The target is glutamyl-tRNA amidotransferase from Aeromonas: MTELSLLARIKADLLTARKARQANVVSVLNPLVAEASAPGFNDGKRESTDAEVVKVINGFISGIDLCIEKSGGKANESQEFELSLLKQYLPELMPHEELNGIIDGIISKGGYSKISDMKSIMSDLSVHAGRFDGKAAGELVKKKLLGNK
The starting antibody, numbered sequentially along each chain: VH: EVQLQESGPSLVKPSQTLSLTCSVTGDSITSRDWSWIRKFPGNKLEYMGYIFYDGFTRYHPSLKSRISITRDTSKNQHYLQLSSVTTEDTATYYCANKNFTYWGEGTLVTVSA VL: DIVLTQSPATLSVTPGDSVSLSCRASQSVSYDLHWYQQKSHESPRLLIKYATQLQSGIPSRFSGSGSGTDFTLSINSVETEDFGMYFCQQGFPDPPTFGGGTKLEIK

Backbone model:
């Protein structure tokens, strides 16, 4: 028995929302299912993985955040609802101690020591995309690189 | 190894604000999303509200006018405030993560004159 | 809000019996239905997520079935540590809600 995939859960929730005539939920989940299905479909017509779906969800969130920023920085009620709904599907992030250890390992293995190495470190960290907050990870990497001096 | 512990007063008078703290050990509160749930006498469980790892909040509609969930990342704590309490708010209060897989021990709060 | 109705309210069994606990939703929740155990003086413990998926660390004697509005938690060969309260919970639509519980008593 395989676990229910994230995409399958979102599809099931969309169906539930349609039956319940929840137009505000449908308006968010319908385009999300379309975009989240594409990675797997375009790669041999398989189901998209949870990591691929999380990347799409984060893209939607980033798009909403940009709209909020461009219109004065305060989310309206519709945007707050959309963010709350999308964020519900995001998995928990890896424990801070695990992230810290992964970054230490990357820095050590690559011999990194300078702020100019940030791009390489973040690229190496990207194999764990969806399991860490990119901003928090970048701040942690900076702290480690500056602390080595 | 994530552990949660609720704390706060066990007795609150009607019309006051109920204030509780959830102290988290074993992980940073910025790594997870957290929730508050309460269990009334008679074993009825009620989801109260939610705080995401980035501080964004969502509340049960029936509580939205009275509830506030906040955090202090430097203390690794998040907080529940429920204003204008009545005896109907007497319950055991739990903090938990988003998926309800880690729960605190619970703290009984009695609202009585 | 989605009402989850659990039955029976109390179930008395002898260790070794196999039992089924029922949860009925007031409208379809698809597979978004989860089961918890709460023993006396303990916090709730997740047993089954998304109707059928056994949580890591939960004994295989527990299983879940159902979808839509009718859900069942099954315990094969009840053990003495299994007595306590059992709750179902739906995660969609918002807000999440819980059933009233079934008390499992060991005779």
């Amino acid at each position: 028995m395989t676990e229910l995939s994230l995409l399958a859960r979102i599809k099931a929730d969309l169906l539930t929302a349609r039956k319940a005539r929840q137009a505000n939920v449908v308006s968010v989940l319908n385009p999300l299912v379309a975009e989240a299905s594409a990675p797997g479909f375009n790669d041999g017509k398989r189901e998209s993985t949870d990591a691929e779906v999380v990347k799409v969800i984060n893209g939607f969130i980033s798009g909403i955040d940009l709209c909020i920023e461009k219109s004065g920085g305060k989310a309206n009620e519709s945007q707050e609802f959309e963010l709350s709904l999308l964020k519900q599907y995001l998995p928990e992030l890896m424990p801070h101690e695990e992230l810290n250890g992964i970054i230490d390992g990357i820095i050590s293995k690559g011999g990194y020591s300078k702020i100019s190495d940030m791009k390489s470190i973040m690229s190496d960290l990207s194999v764990h995309a969806g399991r860490f907050d990119g901003k928090a990870a970048g701040e942690l990497v900076k702290k480690k690189l500056l602390g080595n001096k | 190894e994530v552990q949660l512990q609720e704390s706060g007063p066990s007795l609150v008078k009607p019309s006051q604000t109920l204030s509780l703290t959830c102290s988290v050990t074993g992980d940073s509160i910025t790594s997870r999303d957290w929730s508050w749930i309460r269990k009334f006498p008679g074993n009825k469980l009620e989801y109260m509200g939610y705080i995401f790892y980035d501080g964004f909040t969502r509340y049960h509609p029936s509580l939205k006018s009275r509830i506030s969930i906040t955090r202090d990342t430097s203390k690794n704590q998040h907080y529940l405030q429920l204003s204008s309490v009545t005896t109907e708010d007497t319950a055991t209060y739990y903090c938990a993560n988003k998926n309800f897989t880690y729960w605190g021990e619970g703290t009984l709060v009695t609202v009585s004159a | 809000d989605i009402v989850l109705t659990q039955s029976p309210a109390t179930l008395s069994v002898t260790p070794g019996d196999s039992v089924s606990l029922s949860c009925r939703a007031s409208q379809s929740v698809s597979y978004d239905l989860h089961w918890y155990q709460q023993k006396s003086h303990e916090s709730p413990r997740l047993l089954i997520k998304y109707a059928t998926q056994l949580q890591s660390g939960i004994p295989s004697r527990f299983s879940g079935s159902g979808s839509g509005t009718d859900f069942t938690l099954s315990i094969n060969s009840v053990e003495t540590e299994d007595f306590g309260m059992y709750f179902c919970q739906q995660g969609f639509p918002d807000p999440p809600t819980f059933g009233g519980g079934t008390k499992l008593e060991i005779k």
Every structure and every binding effect here is computed, not measured, and any of them could be wrong.

## Heavy-chain N97 and light-chain Y50

Is heavy-chain N97→L with light-chain Y50→F harmful or helpful? In the template, here the starting antibody, N97 sits in CDR-H3 and hydrogen-bonds to target E92. Light-chain Y50, in CDR-L2, rests against target R9.

Harmful, apparently: binding is predicted to fall far, and the template stays. The variant has no pose clear enough to show new contacts. Leucine's side chain cannot hydrogen-bond, so losing the link to E92 may contribute, but the two edits are not separated.

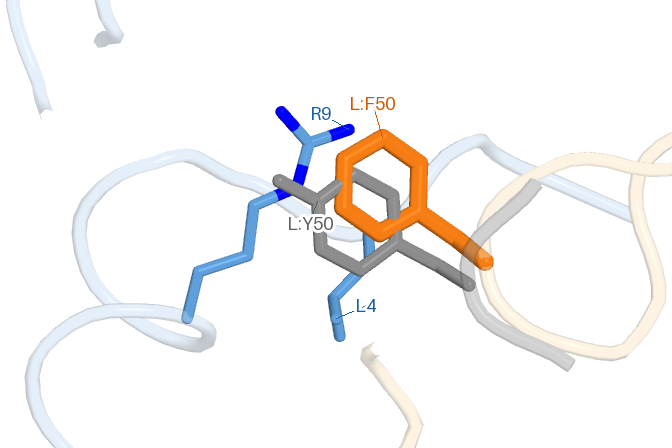
Light-chain Y50→F, modelled on the earlier design's pose, near target L4 and R9, with the old side chain gray, the new one orange and the target's residues blue. Each close-up shows one of several predicted models, with close polar atoms joined by dashes; the description keeps to bonds found in a majority of the models.

## Heavy-chain F56 and R58

Weaker or stronger: the binder with heavy-chain F56→L/R58→Y? Both residues are in CDR-H2. F56 lies against target E80, L83, S84 and K87, while R58 packs against S84 and hydrogen-bonds to Q88.

Weaker, and by a large margin, in the prediction. The template is kept. Again the model gives no dependable pose, so what replaces those contacts is unknown. Leucine is smaller than phenylalanine and tyrosine lacks arginine's charge; either change could hurt, and this variant cannot say which does.

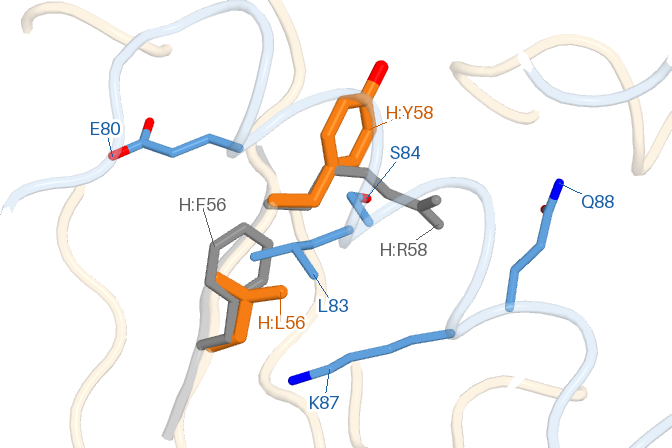
Heavy-chain F56→L/R58→Y near target E80, L83, S84, K87 and Q88.

## Light-chain P93

Should I prioritize light-chain P93→H when choosing which binders to make? P93 is in CDR-L3 and makes only slight contact with target T16 and Q22.

No particular reason; predicted binding is about the same, and the template is not replaced. H93 does gain a hydrogen bond to Q22. Nearby, light-chain S30 now hydrogen-bonds to D13 and packs on T16, and light-chain F92 reaches A17. Perhaps the new polar contacts merely replace ones made with water.

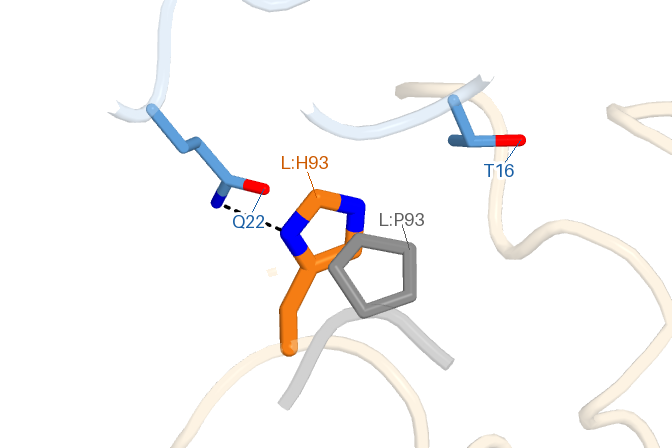
Light-chain P93→H near target T16 and Q22.

## Light-chain D32

I would like to ask, if you don't mind, whether light-chain D32→N is bad news for the binding of the binder. D32, in CDR-L1, sits close to target D13, and both are acidic.

No, it's good news: binding is predicted to improve, and N32 joins the template. The new asparagine hydrogen-bonds to D13. The likely reason is charge: asparagine is neutral, so two negative groups no longer face each other. As this is the only edit, the predicted gain belongs to it.

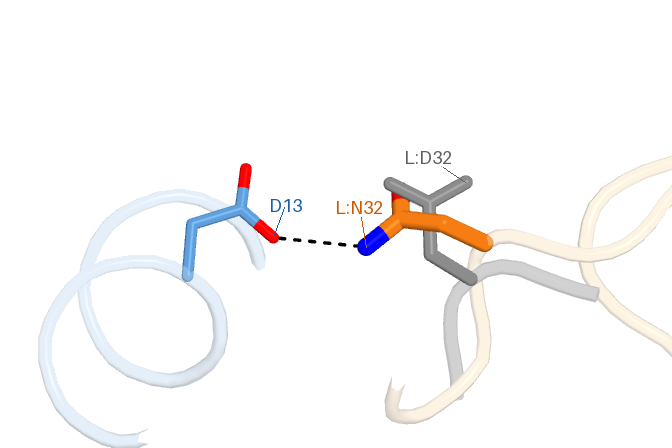
Light-chain D32→N near target D13.

## Light-chain F92 and D94

Say whether light-chain F92→Y/D94→Q raises binding. Both are in CDR-L3. F92 packs against target D13 and V25; D94 only grazes Q88.

It does, according to the prediction, and both edits enter the template. Y92 packs on D13, T16 and Q22, and its side chain hydrogen-bonds to Q22 and to the backbone of A17. Q94 makes no lasting contact. Elsewhere, heavy-chain Y50 now packs on Q88 and light-chain P93 on V25 and L85, while heavy-chain K98 loses a hydrogen bond to the backbone of Q88. Tyrosine keeps the aromatic ring and adds a polar hydroxyl, which probably helps, though D94→Q may share the credit.

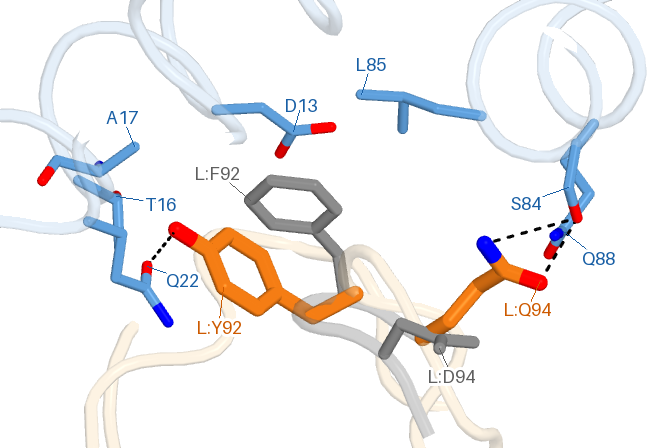
Light-chain F92→Y/D94→Q near target D13, T16, A17, Q22, S84, L85 and Q88.

## Heavy-chain S31

Describe the binding consequence of the heavy-chain S31→R variant. S31 is in CDR-H1 and has only light contact with target L93.

Decline, as predicted; the template stays as it was. Yet R31 gains a hydrogen bond to the backbone of M94. The contacts alone don't explain the result, a reminder that an added hydrogen bond need not bring tighter predicted binding.

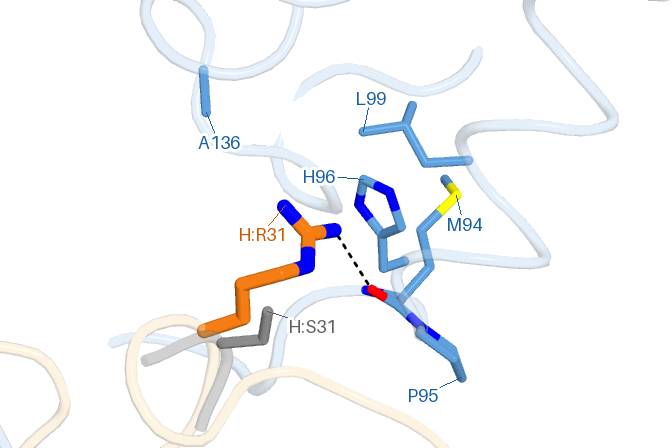
Heavy-chain S31→R near target M94, P95, H96, L99 and A136.

## Heavy-chain S31 and Y53

Is heavy-chain S31→R/Y53→K harmful or helpful? S31 still meets target L93 only lightly, and Y53, in CDR-H2, just brushes K87.

Harmful, apparently, with a large predicted loss, so neither edit is kept. R31 packs on L93 and hydrogen-bonds to the backbone of M94, while K53 has slight contact with L90. Heavy-chain K98 regains its hydrogen bond to the backbone of Q88. Against that, heavy-chain D27 no longer packs on P95, and light-chain Y92 loses its packing on T16 and its hydrogen bond to the backbone of A17. Those losses may matter, but the pair doesn't show which edit causes them.

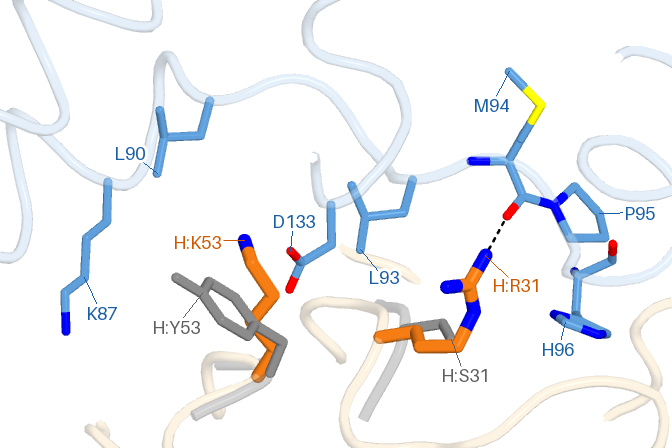
Heavy-chain S31→R/Y53→K near target K87, L90, L93, M94, P95, H96 and D133.

## Heavy-chain S31 and F100

Weaker or stronger: the binder with heavy-chain S31→R/F100→Y? S31 lightly meets target L93. F100, in CDR-H3, has no lasting contact with the target.

Weaker, the model predicts, and the template is unchanged. R31 hydrogen-bonds to the backbone of M94 and packs on H96; Y100 touches the target no more than F100 did. Heavy-chain F56 loses its packing on K87, and light-chain Y92 its packing on Q22. Thinner aromatic packing may be part of the decline.

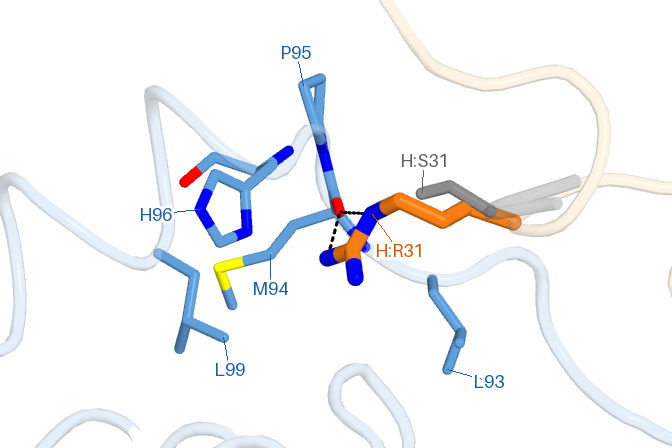
Heavy-chain S31→R, from the variant that also carries F100→Y, near target L93, M94, P95, H96 and L99.

## Light-chain S28 and Y31

Should I prioritize light-chain S28→I/Y31→K when choosing which binders to make? Both lie in CDR-L1. S28 lightly meets target T16, and Y31 packs on L4.

No, deprioritize it; binding is predicted to fall far, and the template stands. I28 packs on T16, but K31 finds no steady partner. Light-chain Y92 also loses its hydrogen bonds to Q22 and to the backbone of A17, and heavy-chain R58 its packing on F81. Lysine is a poor substitute for an aromatic ring beside a leucine, which may explain some of the loss.

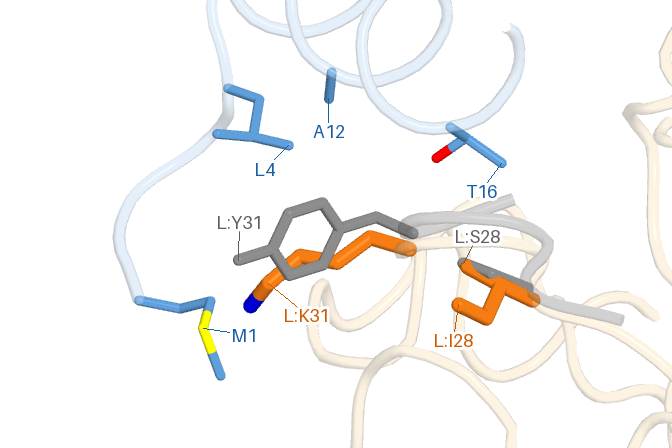
Light-chain S28→I/Y31→K near target M1, L4, A12 and T16.

## Heavy-chain Y53

I would like to ask, if you don't mind, whether heavy-chain Y53→K is bad news for the binding of the binder. On its own this time, the edit replaces a tyrosine that just brushes target K87.

Yes, it's bad news: the predicted drop is large, and Y53 remains in the template. K53 packs on L93, and heavy-chain K98 regains its hydrogen bond to the backbone of Q88. Three heavy-chain contacts disappear: D27 with P95, Y50 with Q88 and R58 with F81. These shifts don't clearly account for so large a fall.

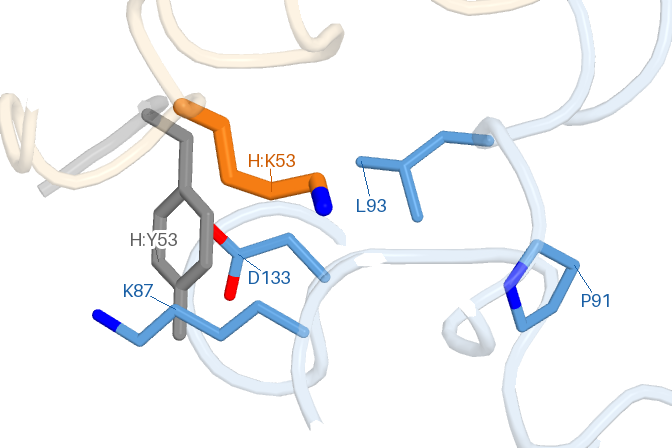
Heavy-chain Y53→K near target K87, P91, L93 and D133.

## Heavy-chain R32, Y53 and F56 with light-chain S30

Say whether heavy-chain R32→K/Y53→E/F56→W with light-chain S30→H raises binding. R32, in CDR-H1, packs on target E92 and forms a salt bridge with it. Y53 brushes K87, and F56 packs on E80, L83, S84 and K87. Light-chain S30, in CDR-L1, has slight contact with A12, D13 and T16.

It doesn't; it lowers predicted binding by a large amount, and none of the edits is carried on. No reliable pose emerges, so the new contacts are unknown. With four edits at once, the blame cannot be assigned, even though lysine keeps arginine's charge and tryptophan stays aromatic.

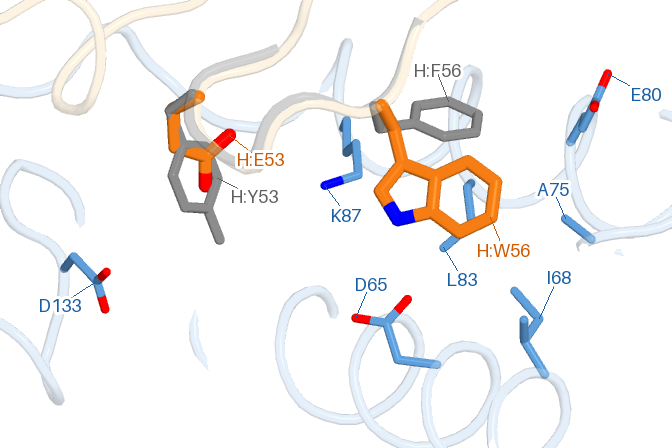
Heavy-chain Y53→E/F56→W, modelled on the earlier design's pose, near target D65, I68, A75, E80, L83, K87 and D133.

## Light-chain S30 and Y50

Describe the binding consequence of the light-chain S30→G/Y50→P variant. S30 lightly meets target A12, D13 and T16. Y50 packs on R9 and hydrogen-bonds to it.

Decline, and a steep one in the prediction; the template is retained. The pose is too uncertain to read. Proline has neither tyrosine's hydroxyl nor its aromatic ring, so the hold on R9 is probably weakened, but S30→G may also contribute.

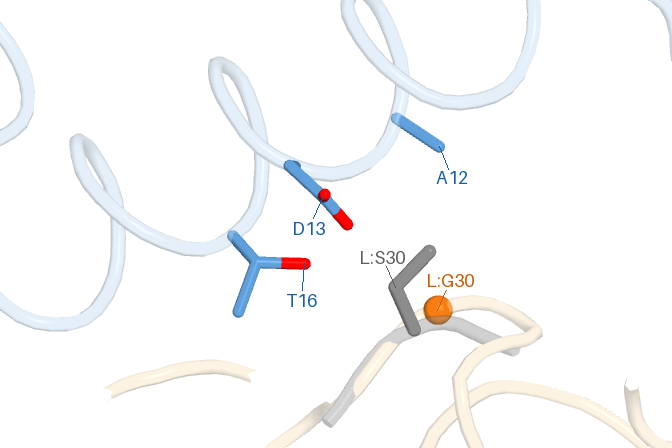
Light-chain S30→G near target A12, D13 and T16.

## Heavy-chain S31, Y53 and F100 with light-chain P93

Is heavy-chain S31→R/Y53→K/F100→Y with light-chain P93→L harmful or helpful? S31 and Y53 make slight contact with target L93 and K87 respectively, F100 makes no steady contact, and light-chain P93 packs on V25 and L85.

Helpful, apparently: binding is predicted to improve, and all four edits enter the template. R31 packs on L93; K53 and Y100 have no steady contact; L93 of the light chain only skims Q22 and V25. Heavy-chain N99 gains packing on E92, light-chain Q27 a hydrogen bond to Q22, and light-chain S30 packing on D13. Heavy-chain D27 loses P95, and light-chain N32 its hydrogen bond to D13. The contacts don't settle why this set succeeds. P93→L is the newcomer, but it is never tested alone, so the combination gets the credit.

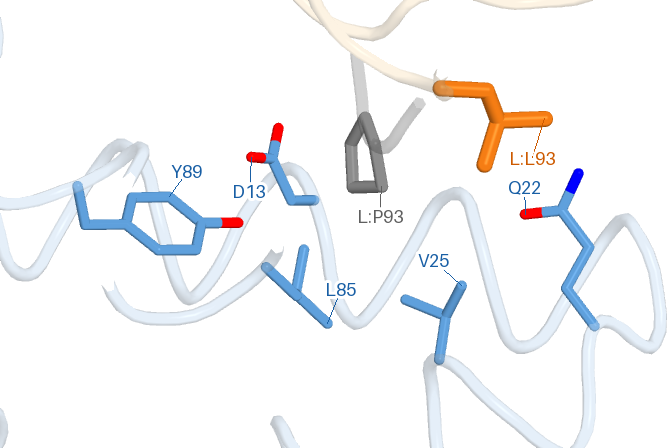
Light-chain P93→L near target D13, Q22, V25, L85 and Y89.

## Heavy-chain F52 and light-chain L93

Weaker or stronger: the binder with heavy-chain F52→D and light-chain L93→F? F52, in CDR-H2, packs on target K87. Light-chain L93 skims Q22 and V25.

Weaker, by prediction, and the template holds. D52 has no steady contact, and F93 only skims Q22. Light-chain Q53 gains a hydrogen bond to the backbone of L4, but heavy-chain Y50 loses its packing on Q88. Aspartate lacks phenylalanine's bulk and ring, a plausible cost here, though L93→F may also play a part.

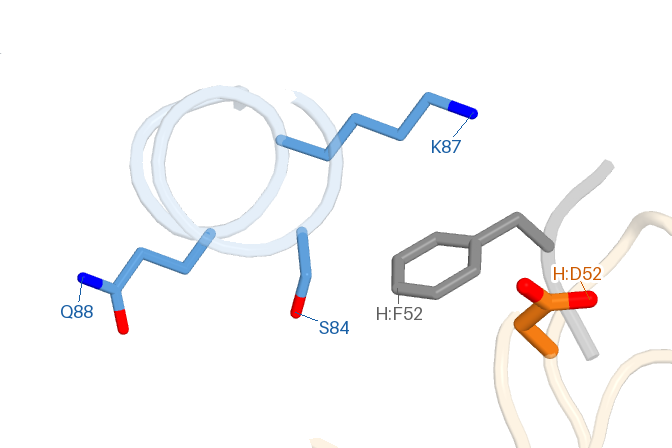
Heavy-chain F52→D near target S84, K87 and Q88.

## Heavy-chain R31 and light-chain Y92

Should I prioritize heavy-chain R31→S with light-chain Y92→E when choosing which binders to make? R31 packs on target L93. Y92 packs on D13, T16 and Q22, and hydrogen-bonds to Q22 and the backbone of A17.

No, deprioritize it; predicted binding falls far, and the template is untouched. S31 shares a backbone-to-backbone hydrogen bond with L93 and still packs there. E92 of the light chain packs on D13 and T16 and hydrogen-bonds to T16, but loses Q22 and A17. It also puts a negative charge near acidic D13, a likely penalty, though R31→S changes at the same time.

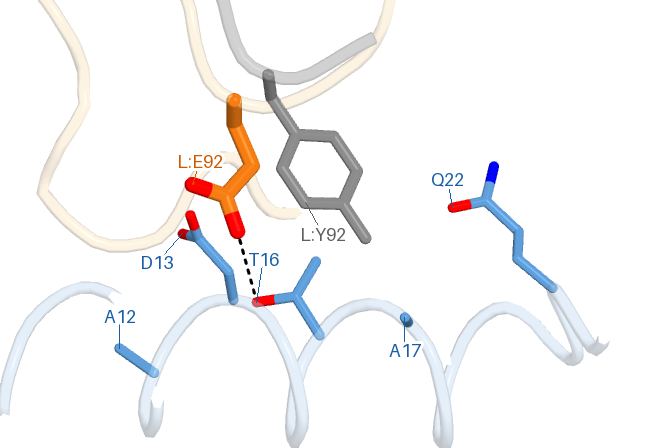
Light-chain Y92→E near target A12, D13, T16, A17 and Q22.

## Heavy-chain D54 and N99 with light-chain Y50 and L93

I would like to ask, if you don't mind, whether heavy-chain D54→E/N99→P with light-chain Y50→F/L93→V is bad news for the binding of the binder. D54, in CDR-H2, forms a salt bridge with target K87, though acidic D65 is also close. N99, in CDR-H3, packs on E92. Light-chain Y50 packs on and hydrogen-bonds to R9, and L93 skims Q22 and V25.

Yes, it's bad news, with a large predicted loss; the template keeps its residues. The binder now sits differently on the target: E54 forms a salt bridge with R131, P99 lightly meets R9, F50 packs on Q88, and V93 has no steady contact. Because the whole pose moves, no single edit can be blamed.

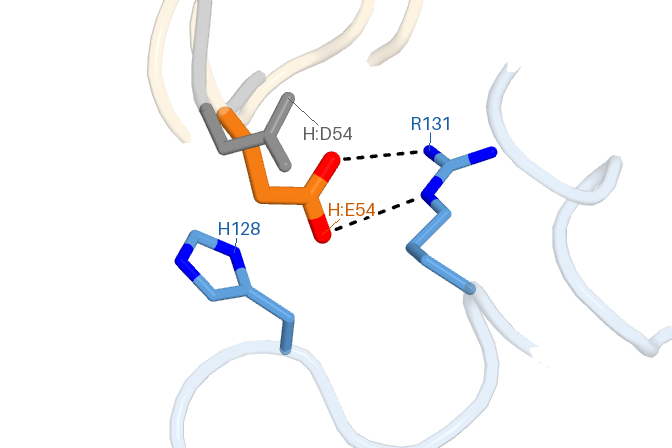
Heavy-chain D54→E near target H128 and R131, with the old binder laid onto the new pose.

## Heavy-chain R58 and light-chain Y92

Say whether heavy-chain R58→L with light-chain Y92→R raises binding. R58 packs on target S84 and forms salt bridges with E77 and E80. Y92 packs on D13, T16 and Q22, with hydrogen bonds to Q22 and the backbone of A17.

It doesn't; predicted binding goes down, and the template stays. L58 keeps only the packing on S84, while R92 keeps T16 and the hydrogen bond to Q22. Uncharged leucine cannot form salt bridges with the two glutamates, a probable cost, but the loss of tyrosine's ring may count too.

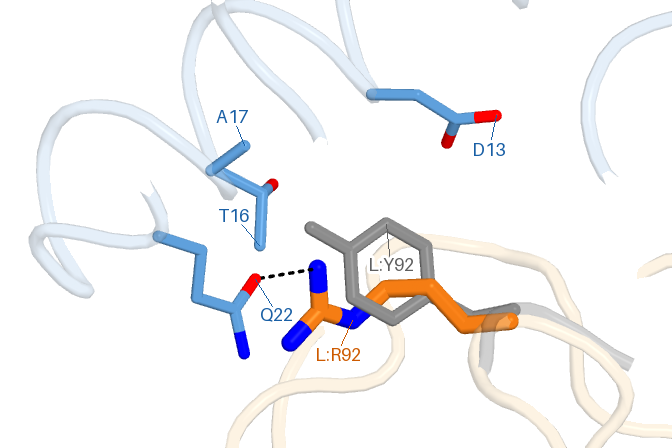
Light-chain Y92→R near target D13, T16, A17 and Q22.

## What does this target want from a binder?

The best design overall is the last template, predicted to bind far better than the start. It carries heavy-chain S31→R/Y53→K/F100→Y and light-chain D32→N/F92→Y/P93→L/D94→Q: VH: EVQLQESGPSLVKPSQTLSLTCSVTGDSITRRDWSWIRKFPGNKLEYMGYIFKDGFTRYHPSLKSRISITRDTSKNQHYLQLSSVTTEDTATYYCANKNYTYWGEGTLVTVSA VL: DIVLTQSPATLSVTPGDSVSLSCRASQSVSYNLHWYQQKSHESPRLLIKYATQLQSGIPSRFSGSGSGTDFTLSINSVETEDFGMYFCQQGYLQPPTFGGGTKLEIK

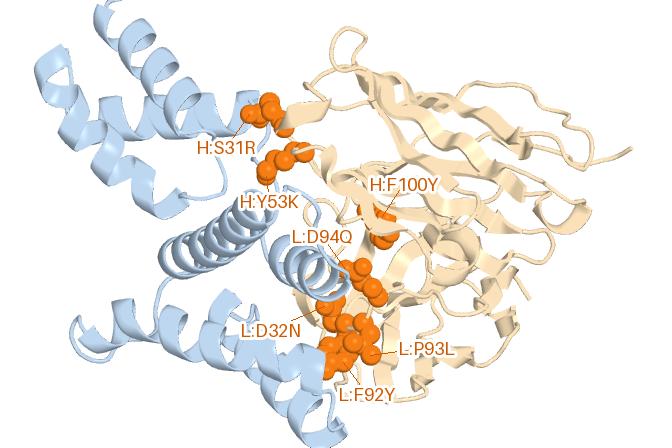
The whole final complex, with the target pale blue, the binder pale orange and the side chains that differ from the start shown as orange spheres.

On the heavy chain, the predictions favor positive charge facing the target's acids: R32 at E92, and R58 at E77 and E80. They also favor aromatic F52 and F56 around K87, with acidic D54 pairing with that lysine. N97 suits E92 as a hydrogen-bonding partner. Edits at all these positions lose, but always in company, so each position's own weight is uncertain.

On the light chain, the clearest lesson is to avoid an acid at position 32, near D13; neutral asparagine alone brings a predicted gain. Position 92 favors tyrosine, aromatic and polar at once, over glutamate or arginine, though its partner edits blur the comparison. Tyrosines at 50, beside R9, and 31, beside L4, also look worth keeping, with the same caution.

Heavy-chain positions 31 and 53 depend on context. Arginine and lysine there each lose alone, yet both belong to the best set. Light-chain position 93 tolerates histidine, and leucine appears in that set. The predictions favor testing such edits together, not assuming that their separate effects add up.